Interviewer: The target is large ribosomal subunit protein bL19: MNRGALIKLVESRYVRTDLPEFRPGDTVRVSYKVKEGNRTRIQDFEGIVIRIRRNGFNTTFTVRKVSYGVGVERIFPLHSPLIQKIDIVQRGRARRAKLYFIRNLSDREIRRKLRADRKRIDQDRAAERAAKEEAQKAQEPKASQE

The starting design is an antibody Fv: VH: QVQLTESGPGLVAPSQSLSITCTVSGFSLTNDDYHWVRQPPGKGLEWLVVILENGKELYNSALKSRLSISKDNSKSQVFLKMNSLQTDDTAMYYCARDESMEYWGQGTTLTVSS VL: DIELTQSPATLSVTPGDSVSLSCRASQSVGSYLHWYQQKSHESPRLLIKYANTLVSGIPSRFSGSGSGTDFTLSINSVETEDFGMYFCQQSLGSPPTFGGGTKLEIK

In silico complex, binder last:
């Protein structure tokens, strides 16, 4: 057994499957744990995903926001246990996998280039509606059929 | 729980300098932004300055010549200095933490009066 | 500076009413708009961050909406503890700025 295969086998046991699917161009809110001494608190970082660097267990993604007129970027390891959750704030349409050009654009220009991805938004809404209907069916008595 | 406590001189004569301190309970200063905001009696909030987690400082342009911000990570303290005080600098002075200013201190009153 | 205009300046209501407070920015702030409550002689208290995210510990009767230049804070079924001042604040531009506030008072 070669060393690379052994490493990948060990890493597969720590891959997270509880996070939503997202793409470059989506706006996400990353809630992550910050440890300071014996305390843990949750800190949010909300911005546009500008890159996903896929590398198996070592996959990272970069989120960019603007604070006080200053661009702020953070790189998150996707499978880090320090990520408590990721919320999808907005689905954005992007033609590229790397959105570094956003660094040089105004908010208006960014909105024009990353227009809402209606297809994925409609898919999210359809999935939410189906989940509500499934929950309602589970609560209905079978006696109503007769 | 995060706690912020401001301390300052209370009463200062015109043309003097203000030095006020924000003490942050139980946290390192290295992971967040820290703001100073003031509120004159009966008026709205006025943002003064922020020190970002990376050390960059951003100032209210109207007051920039009179303000400085600094921090001491070992003491978990953020400092505001303001020069050439005038009576219209009379206000409650708050420190606040984070971009959305989720955590605020109780404030410290500054009165500038002869 | 990005100016935030809040309306109405004063809103007189009876407990149980539902209300909406407006904040309009002089230029787009995206979703970088936050809402605060300030009661007399207290520090501001964050209610909503990033336009629509309810802060932990804030009652669910509070909600936020909007993006760009037009933002709304909604309070469904106002309670007696909700009376006080409400401010919006933008964090996109430099400097960050606050609105002038809306006073929510008992009719």
């Amino acid at each position: 057994m070669n060393r690379g295969a052994l490493i990948k086998l060990v890493e597969s046991r720590y891959v997270r499957t509880d996070l939503p699917e997202f793409r470059p161009g989506d706006t996400v809110r990353v809630s992550y744990k910050v440890k300071e001494g014996n305390r843990t608190r949750i800190q949010d970082f909300e911005g546009i995903v500008i890159r996903i660097r896929r590398n198996g267990f070592n996959t990272t993604f970069t989120v960019r926001k603007v604070s006080y007129g200053v661009g702020v970027e953070r790189i998150f390891p996707l499978h880090s246990p320090l990520i408590q959750k990721i919320d999808i704030v907005q689905r954005g349409r992007a033609r590229r996998a790397k959105l570094y050009f956003i660094r040089n654009l105004s908010d208006r220009e960014i909105r024009r280039k990353l227009r809402a991805d209606r297809k994925r938004i409609d898919q999210d809404r359809a999935a939410e509606r189906a989940a509500k209907e499934e929950a309602q069916k589970a609560q209905e008595p079978k006696a109503s059929q007769e | 729980q995060v706690q912020l406590t401001e301390s300052g001189p209370g009463l200062v004569a015109p043309s003097q300098s203000l030095s006020i301190t924000c003490t942050v309970s139980g946290f390192s200063l290295t992971n967040d932004d820290y703001h100073w905001v003031r509120q004159p009696p009966g008026k709205g909030l006025e943002w003064l300055v922020v020190i970002l987690e990376n050390g960059k400082e951003l100032y209210n342009s109207a007051l920039k010549s009179r303000l400085s911000i600094s921090k001491d990570n070992s003491k978990s303290q953020v400092f505001l200095k303001m020069n050439s005080l005038q009576t219209d600098d009379t206000a409650m002075y708050y420190c606040a933490r984070d971009e959305s200013m989720e955590y605020w201190g109780q404030g410290t009153t500054l009165t500038v009066s002869s | 500076d990005i100016e935030l205009t809040q309306s109405p300046a004063t809103l007189s209501v009876t407990p149980g009413d539902s209300v909406s407070l407006s904040c309009r920015a002089s230029q787009s702030v995206g979703s970088y708009l936050h809402w605060y409550q300030q009661k007399s002689h207290e520090s501001p208290r964050l209610l909503i961050k990033y336009a629509n995210t309810l802060v932990s510990g804030i009652p669910s009767r509070f909600s936020g909406s909007g993006s760009g230049t037009d933002f709304t804070l909604s309070i469904n079924s106002v309670e007696t503890e909700d009376f006080g001042m409400y401010f919006c604040q933008q964090s996109l531009g430099s400097p960050p700025t606050f609105g002038g506030g809306t006073k929510l008072e008992i009719k």

How does it sit?

Designer: All structures and binding effects here are computed, not measured. With each chain numbered sequentially, target Tyr68 nestles among heavy-chain His35, Val50, Leu52, Leu58 and Glu99 and light-chain Ser91 and Pro96. Salt bridges reach target Glu36, Arg41, Asp44, Lys65 and Arg74.

Interviewer: What does the first trial, light-chain T53R, do?

Designer: The threonine rests against target Arg29 and hydrogen-bonds to it. The mutation scores level with the start. Arginine keeps the packing but trades the hydrogen bond for a like-charge encounter, and several contacts elsewhere disappear. The contacts don't explain why this is tolerated.

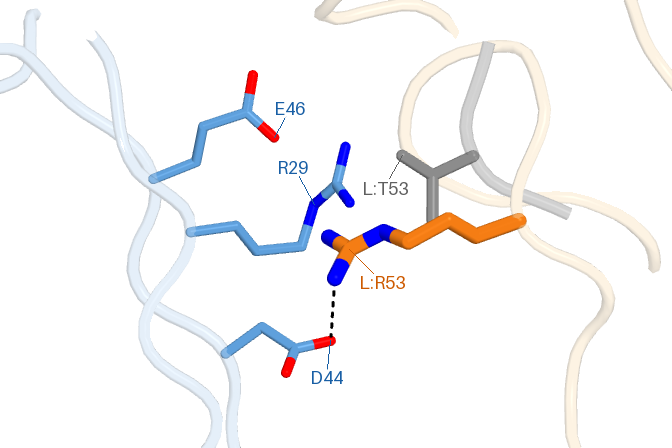
Light-chain T53R with target Arg29, Asp44 and Glu46, showing the old side chain in gray, the new in orange and target residues in blue. These views use one predicted model apiece and draw its polar contacts as dashes; a bond that most other predictions lack is treated as absent in the text.

Interviewer: And heavy-chain D32E?

Designer: The aspartate forms a salt bridge with target Arg41 and a hydrogen bond with target Gln43. Lengthening it is computed to be neutral. Glutamate keeps both, which may be why its closeness to the negative target Glu36 matters little.

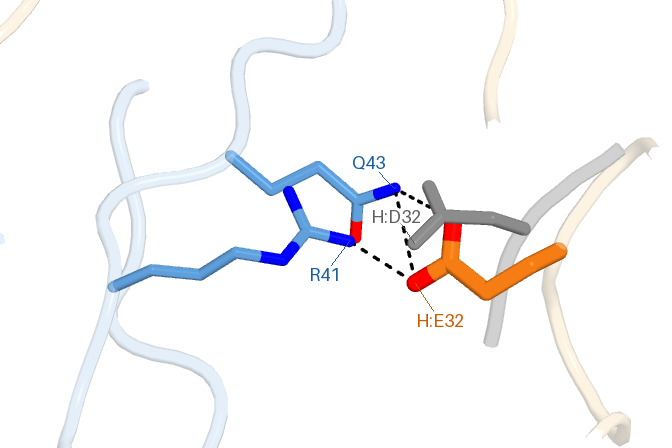
Heavy-chain D32E with target Arg41 and Gln43.

Interviewer: What about heavy-chain R97Y?

Designer: The arginine pairs with target Glu36 while lying near the positive target Arg41. This variant is predicted to bind more weakly than the start. Its pose is too uncertain to read contacts from, though a rigid ring may fit poorly here.

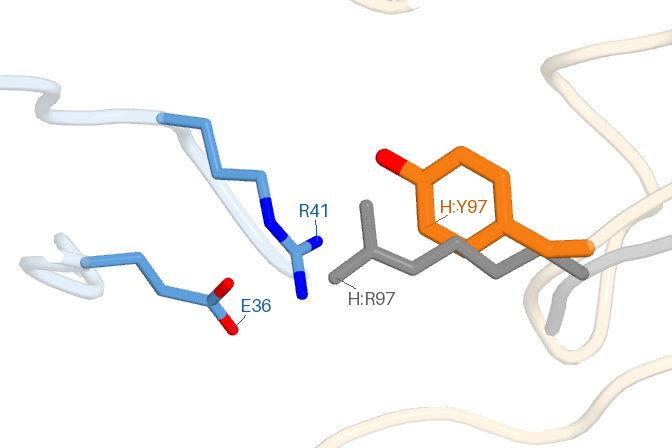
Heavy-chain R97Y with target Glu36 and Arg41.

Interviewer: How does light-chain Y50P fare?

Designer: The tyrosine lies against target Glu46. Proline scores below the start. No reliable pose emerges, but proline could plausibly distort CDR-L2 as well as remove the aromatic surface.

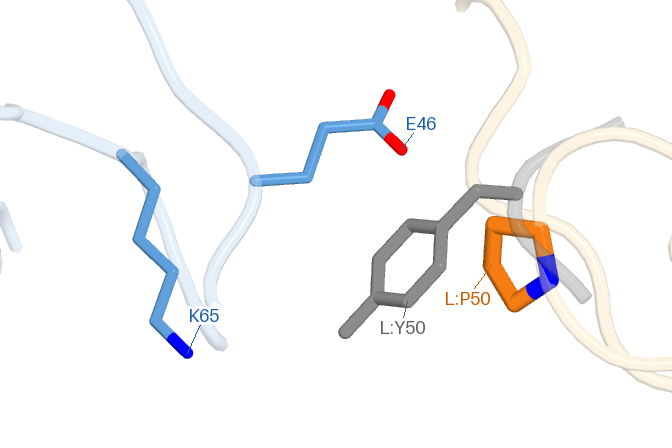
Light-chain Y50P with target Glu46 and Lys65.

Interviewer: What happens with heavy-chain D33F?

Designer: The aspartate only grazes target Tyr68. Predicted binding is about unchanged, so the start remains the running best. Phenylalanine meets target Ser67 and Tyr68, and contacts with target Arg41 appear elsewhere, but heavy-chain Leu52 loses its hold on that tyrosine and outlying hydrogen bonds go. Gains and losses may cancel.

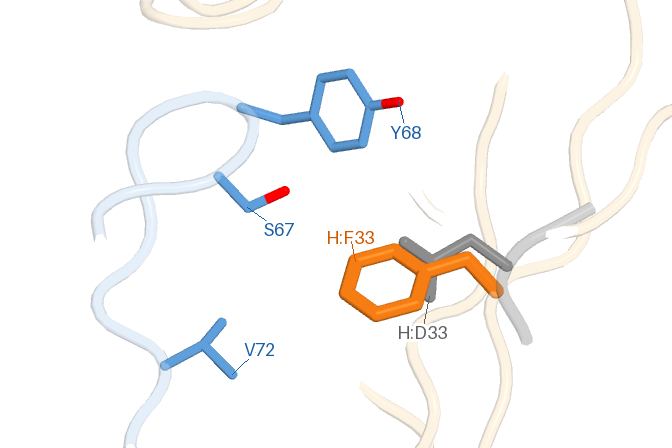
Heavy-chain D33F with target Ser67, Tyr68 and Val72.

Interviewer: And heavy-chain L52M?

Designer: The leucine sits against target Tyr68. With methionine, the design is predicted to bind far more tightly and becomes the running best. The new side chain touches both target Tyr68 and Val70, while heavy-chain Asp33 gains a hydrogen bond to that tyrosine. A flexible, unbranched side chain probably follows this hydrophobic surface more closely.

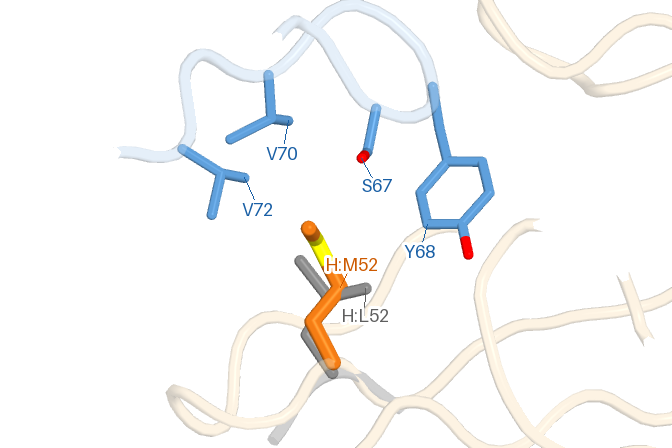
Heavy-chain L52M with target Ser67, Tyr68, Val70 and Val72.

Interviewer: With that carried forward, what does heavy-chain D32Y do?

Designer: The aspartate still engages target Arg41 and Gln43. Tyrosine scores alongside the running best and isn't kept. It hydrogen-bonds to target Glu36 instead, perhaps compensating for the contacts that it and its neighbors give up.

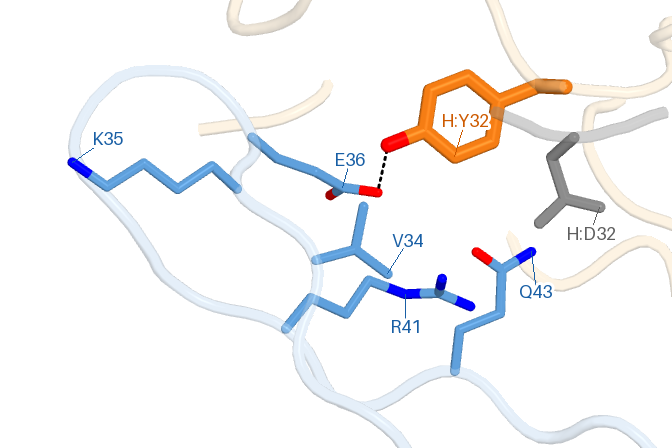
Heavy-chain D32Y with target Val34, Lys35, Glu36, Arg41 and Gln43.

Interviewer: What about heavy-chain V50W?

Designer: The valine helps enclose target Tyr68. The mutation is computed to be strongly unfavorable. There is no dependable pose to inspect, but tryptophan may be too large for the space around that ring.

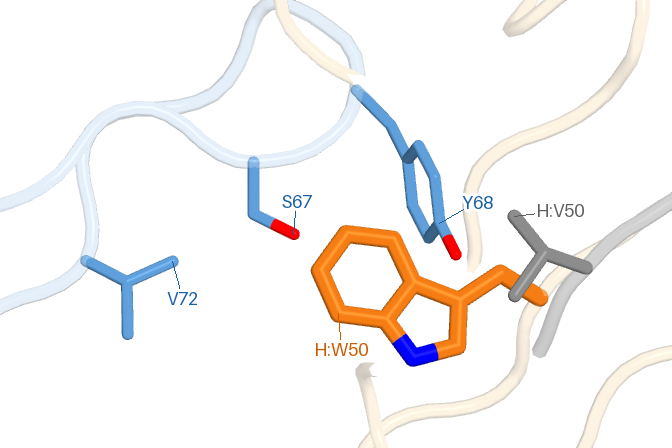
Heavy-chain V50W with target Ser67, Tyr68 and Val72.

Interviewer: How does heavy-chain S28A compare?

Designer: The serine has a backbone hydrogen bond with target Glu36. Alanine is computed to be neutral, leaving the running best in place. It makes no lasting target contact, and nearby hydrogen bonds to target Glu36 and Gln43 vanish, suggesting that these contribute little.

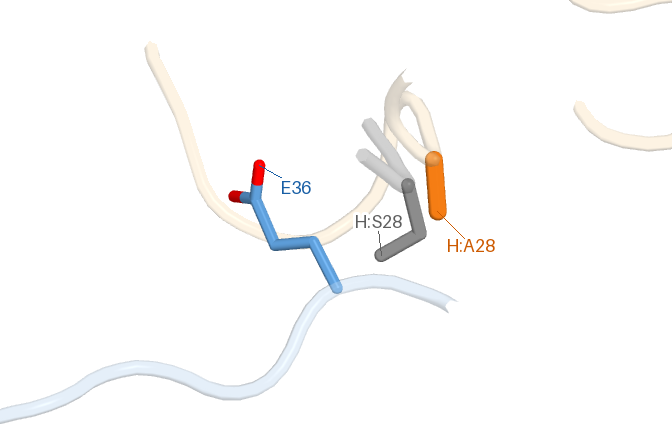
Heavy-chain S28A with target Glu36.

Interviewer: And light-chain S31R?

Designer: In the running best, the serine only brushes target Glu46. The mutation is computed to be favorable and is carried forward with heavy-chain L52M. Arginine forms a salt bridge with target Glu46 and leans on target Val89. Its reach and charge apparently outweigh any repulsion from nearby target Arg29.

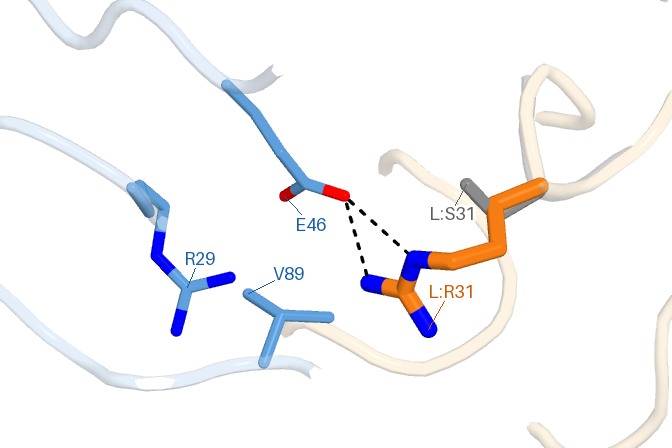
Light-chain S31R with target Arg29, Glu46 and Val89.

Interviewer: What does heavy-chain R97S do?

Designer: The arginine still bridges to target Glu36, close to target Arg41. Serine scores about the same as the new running best and isn't adopted. It has no stable target contact, so the salt bridge seems dispensable, perhaps because a repulsion leaves with it. Tyrosine's earlier penalty therefore more likely reflects its shape.

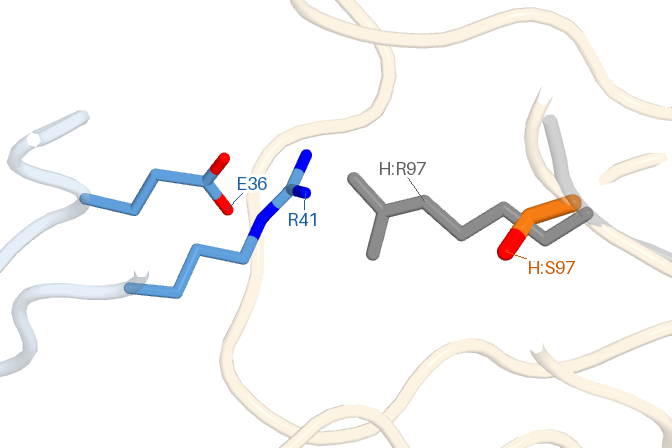
Heavy-chain R97S with target Glu36 and Arg41.

Interviewer: How about heavy-chain D33L?

Designer: The aspartate now touches target Tyr68 and hydrogen-bonds to it. Leucine scores far below the running best. It still meets the ring, but the hydrogen bond goes, and heavy-chain Val50 and Met52 lose contact with that tyrosine, despite gains elsewhere. Phenylalanine was tolerated before this bond formed, so the aspartate may matter chiefly once heavy-chain Met52 is present.

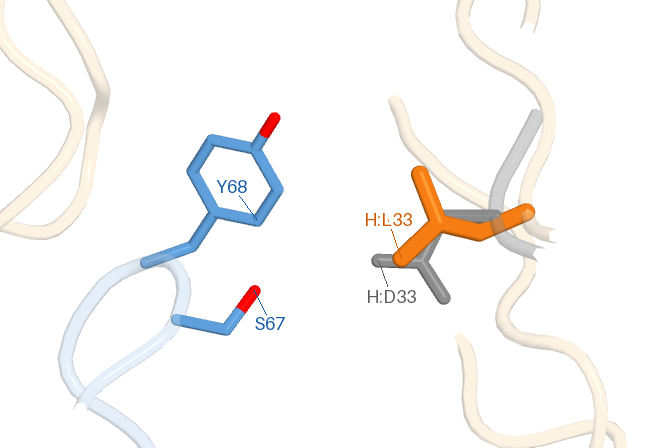
Heavy-chain D33L with target Ser67 and Tyr68.

Interviewer: What happens with heavy-chain D98S?

Designer: The aspartate scarcely reaches target Tyr68. Predicted binding holds steady, and the running best stands. Serine is similarly marginal, which may explain the indifference, although heavy-chain Asp32 loses its salt bridge to target Arg41.

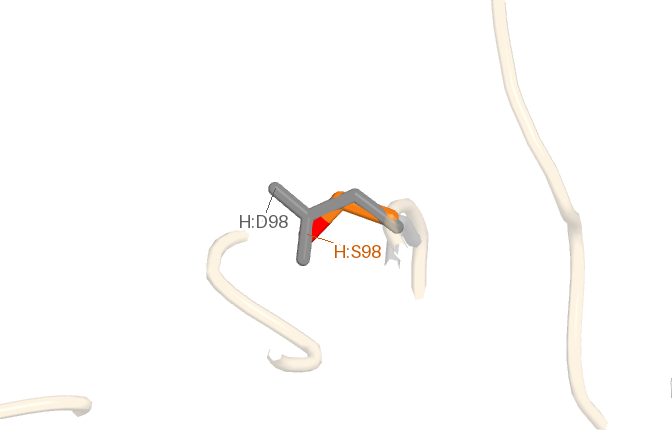
Heavy-chain D98S, with no target residue near enough to draw.

Interviewer: And heavy-chain K56L?

Designer: The lysine rests on target Val70. This mutation is computed to be neutral and isn't retained. Leucine preserves that contact, though heavy-chain Leu58 loses its own with the same valine. The lysine's hydrocarbon stretch probably matters more than its charge.

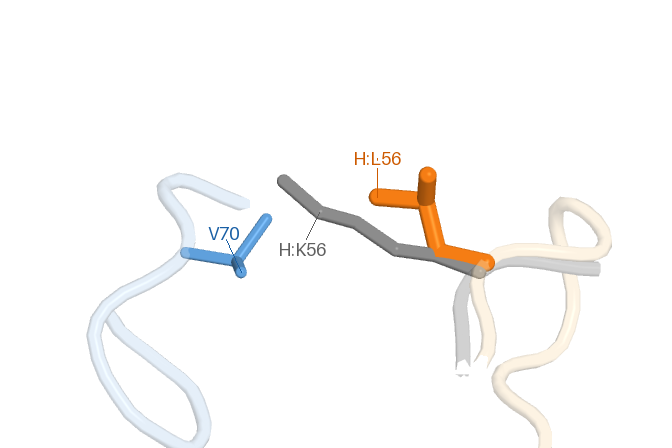
Heavy-chain K56L with target Val70.

Interviewer: Which design is best overall?

Designer: The one combining heavy-chain L52M and light-chain S31R: VH: QVQLTESGPGLVAPSQSLSITCTVSGFSLTNDDYHWVRQPPGKGLEWLVVIMENGKELYNSALKSRLSISKDNSKSQVFLKMNSLQTDDTAMYYCARDESMEYWGQGTTLTVSS VL: DIELTQSPATLSVTPGDSVSLSCRASQSVGRYLHWYQQKSHESPRLLIKYANTLVSGIPSRFSGSGSGTDFTLSINSVETEDFGMYFCQQSLGSPPTFGGGTKLEIK

It is predicted to bind far more tightly than the start, with moderate confidence in the modelled interface.

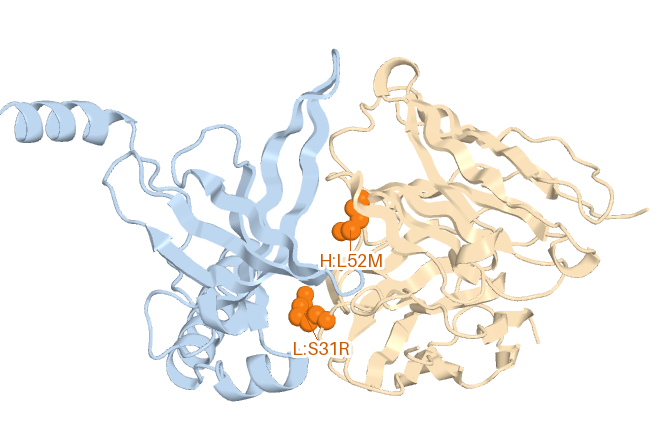
The whole final complex, with the target pale blue, the binder pale orange and side chains that differ from the start as orange spheres.

Interviewer: What does this target want from a binder?

Designer: The predictions favor a close fit around target Tyr68 and Val70: compact valine at heavy-chain 50, flexible methionine at heavy-chain 52, and hydrogen bonds to the tyrosine from heavy-chain Asp33 and His35. They also favor a long, positive side chain at light-chain 31, reaching target Glu46 and Val89. Heavy-chain Glu99 and light-chain Tyr32, Ser91 and Leu92 hold the target stretch from Lys65 to Gly69, though no trial tests them or the histidine. Individual polar contacts around target Glu36 and Arg41 look more negotiable.

The predictions argue against bulky rings at heavy-chain 50 or 97, proline at light-chain 50, and leucine in place of heavy-chain Asp33 once it hydrogen-bonds to target Tyr68.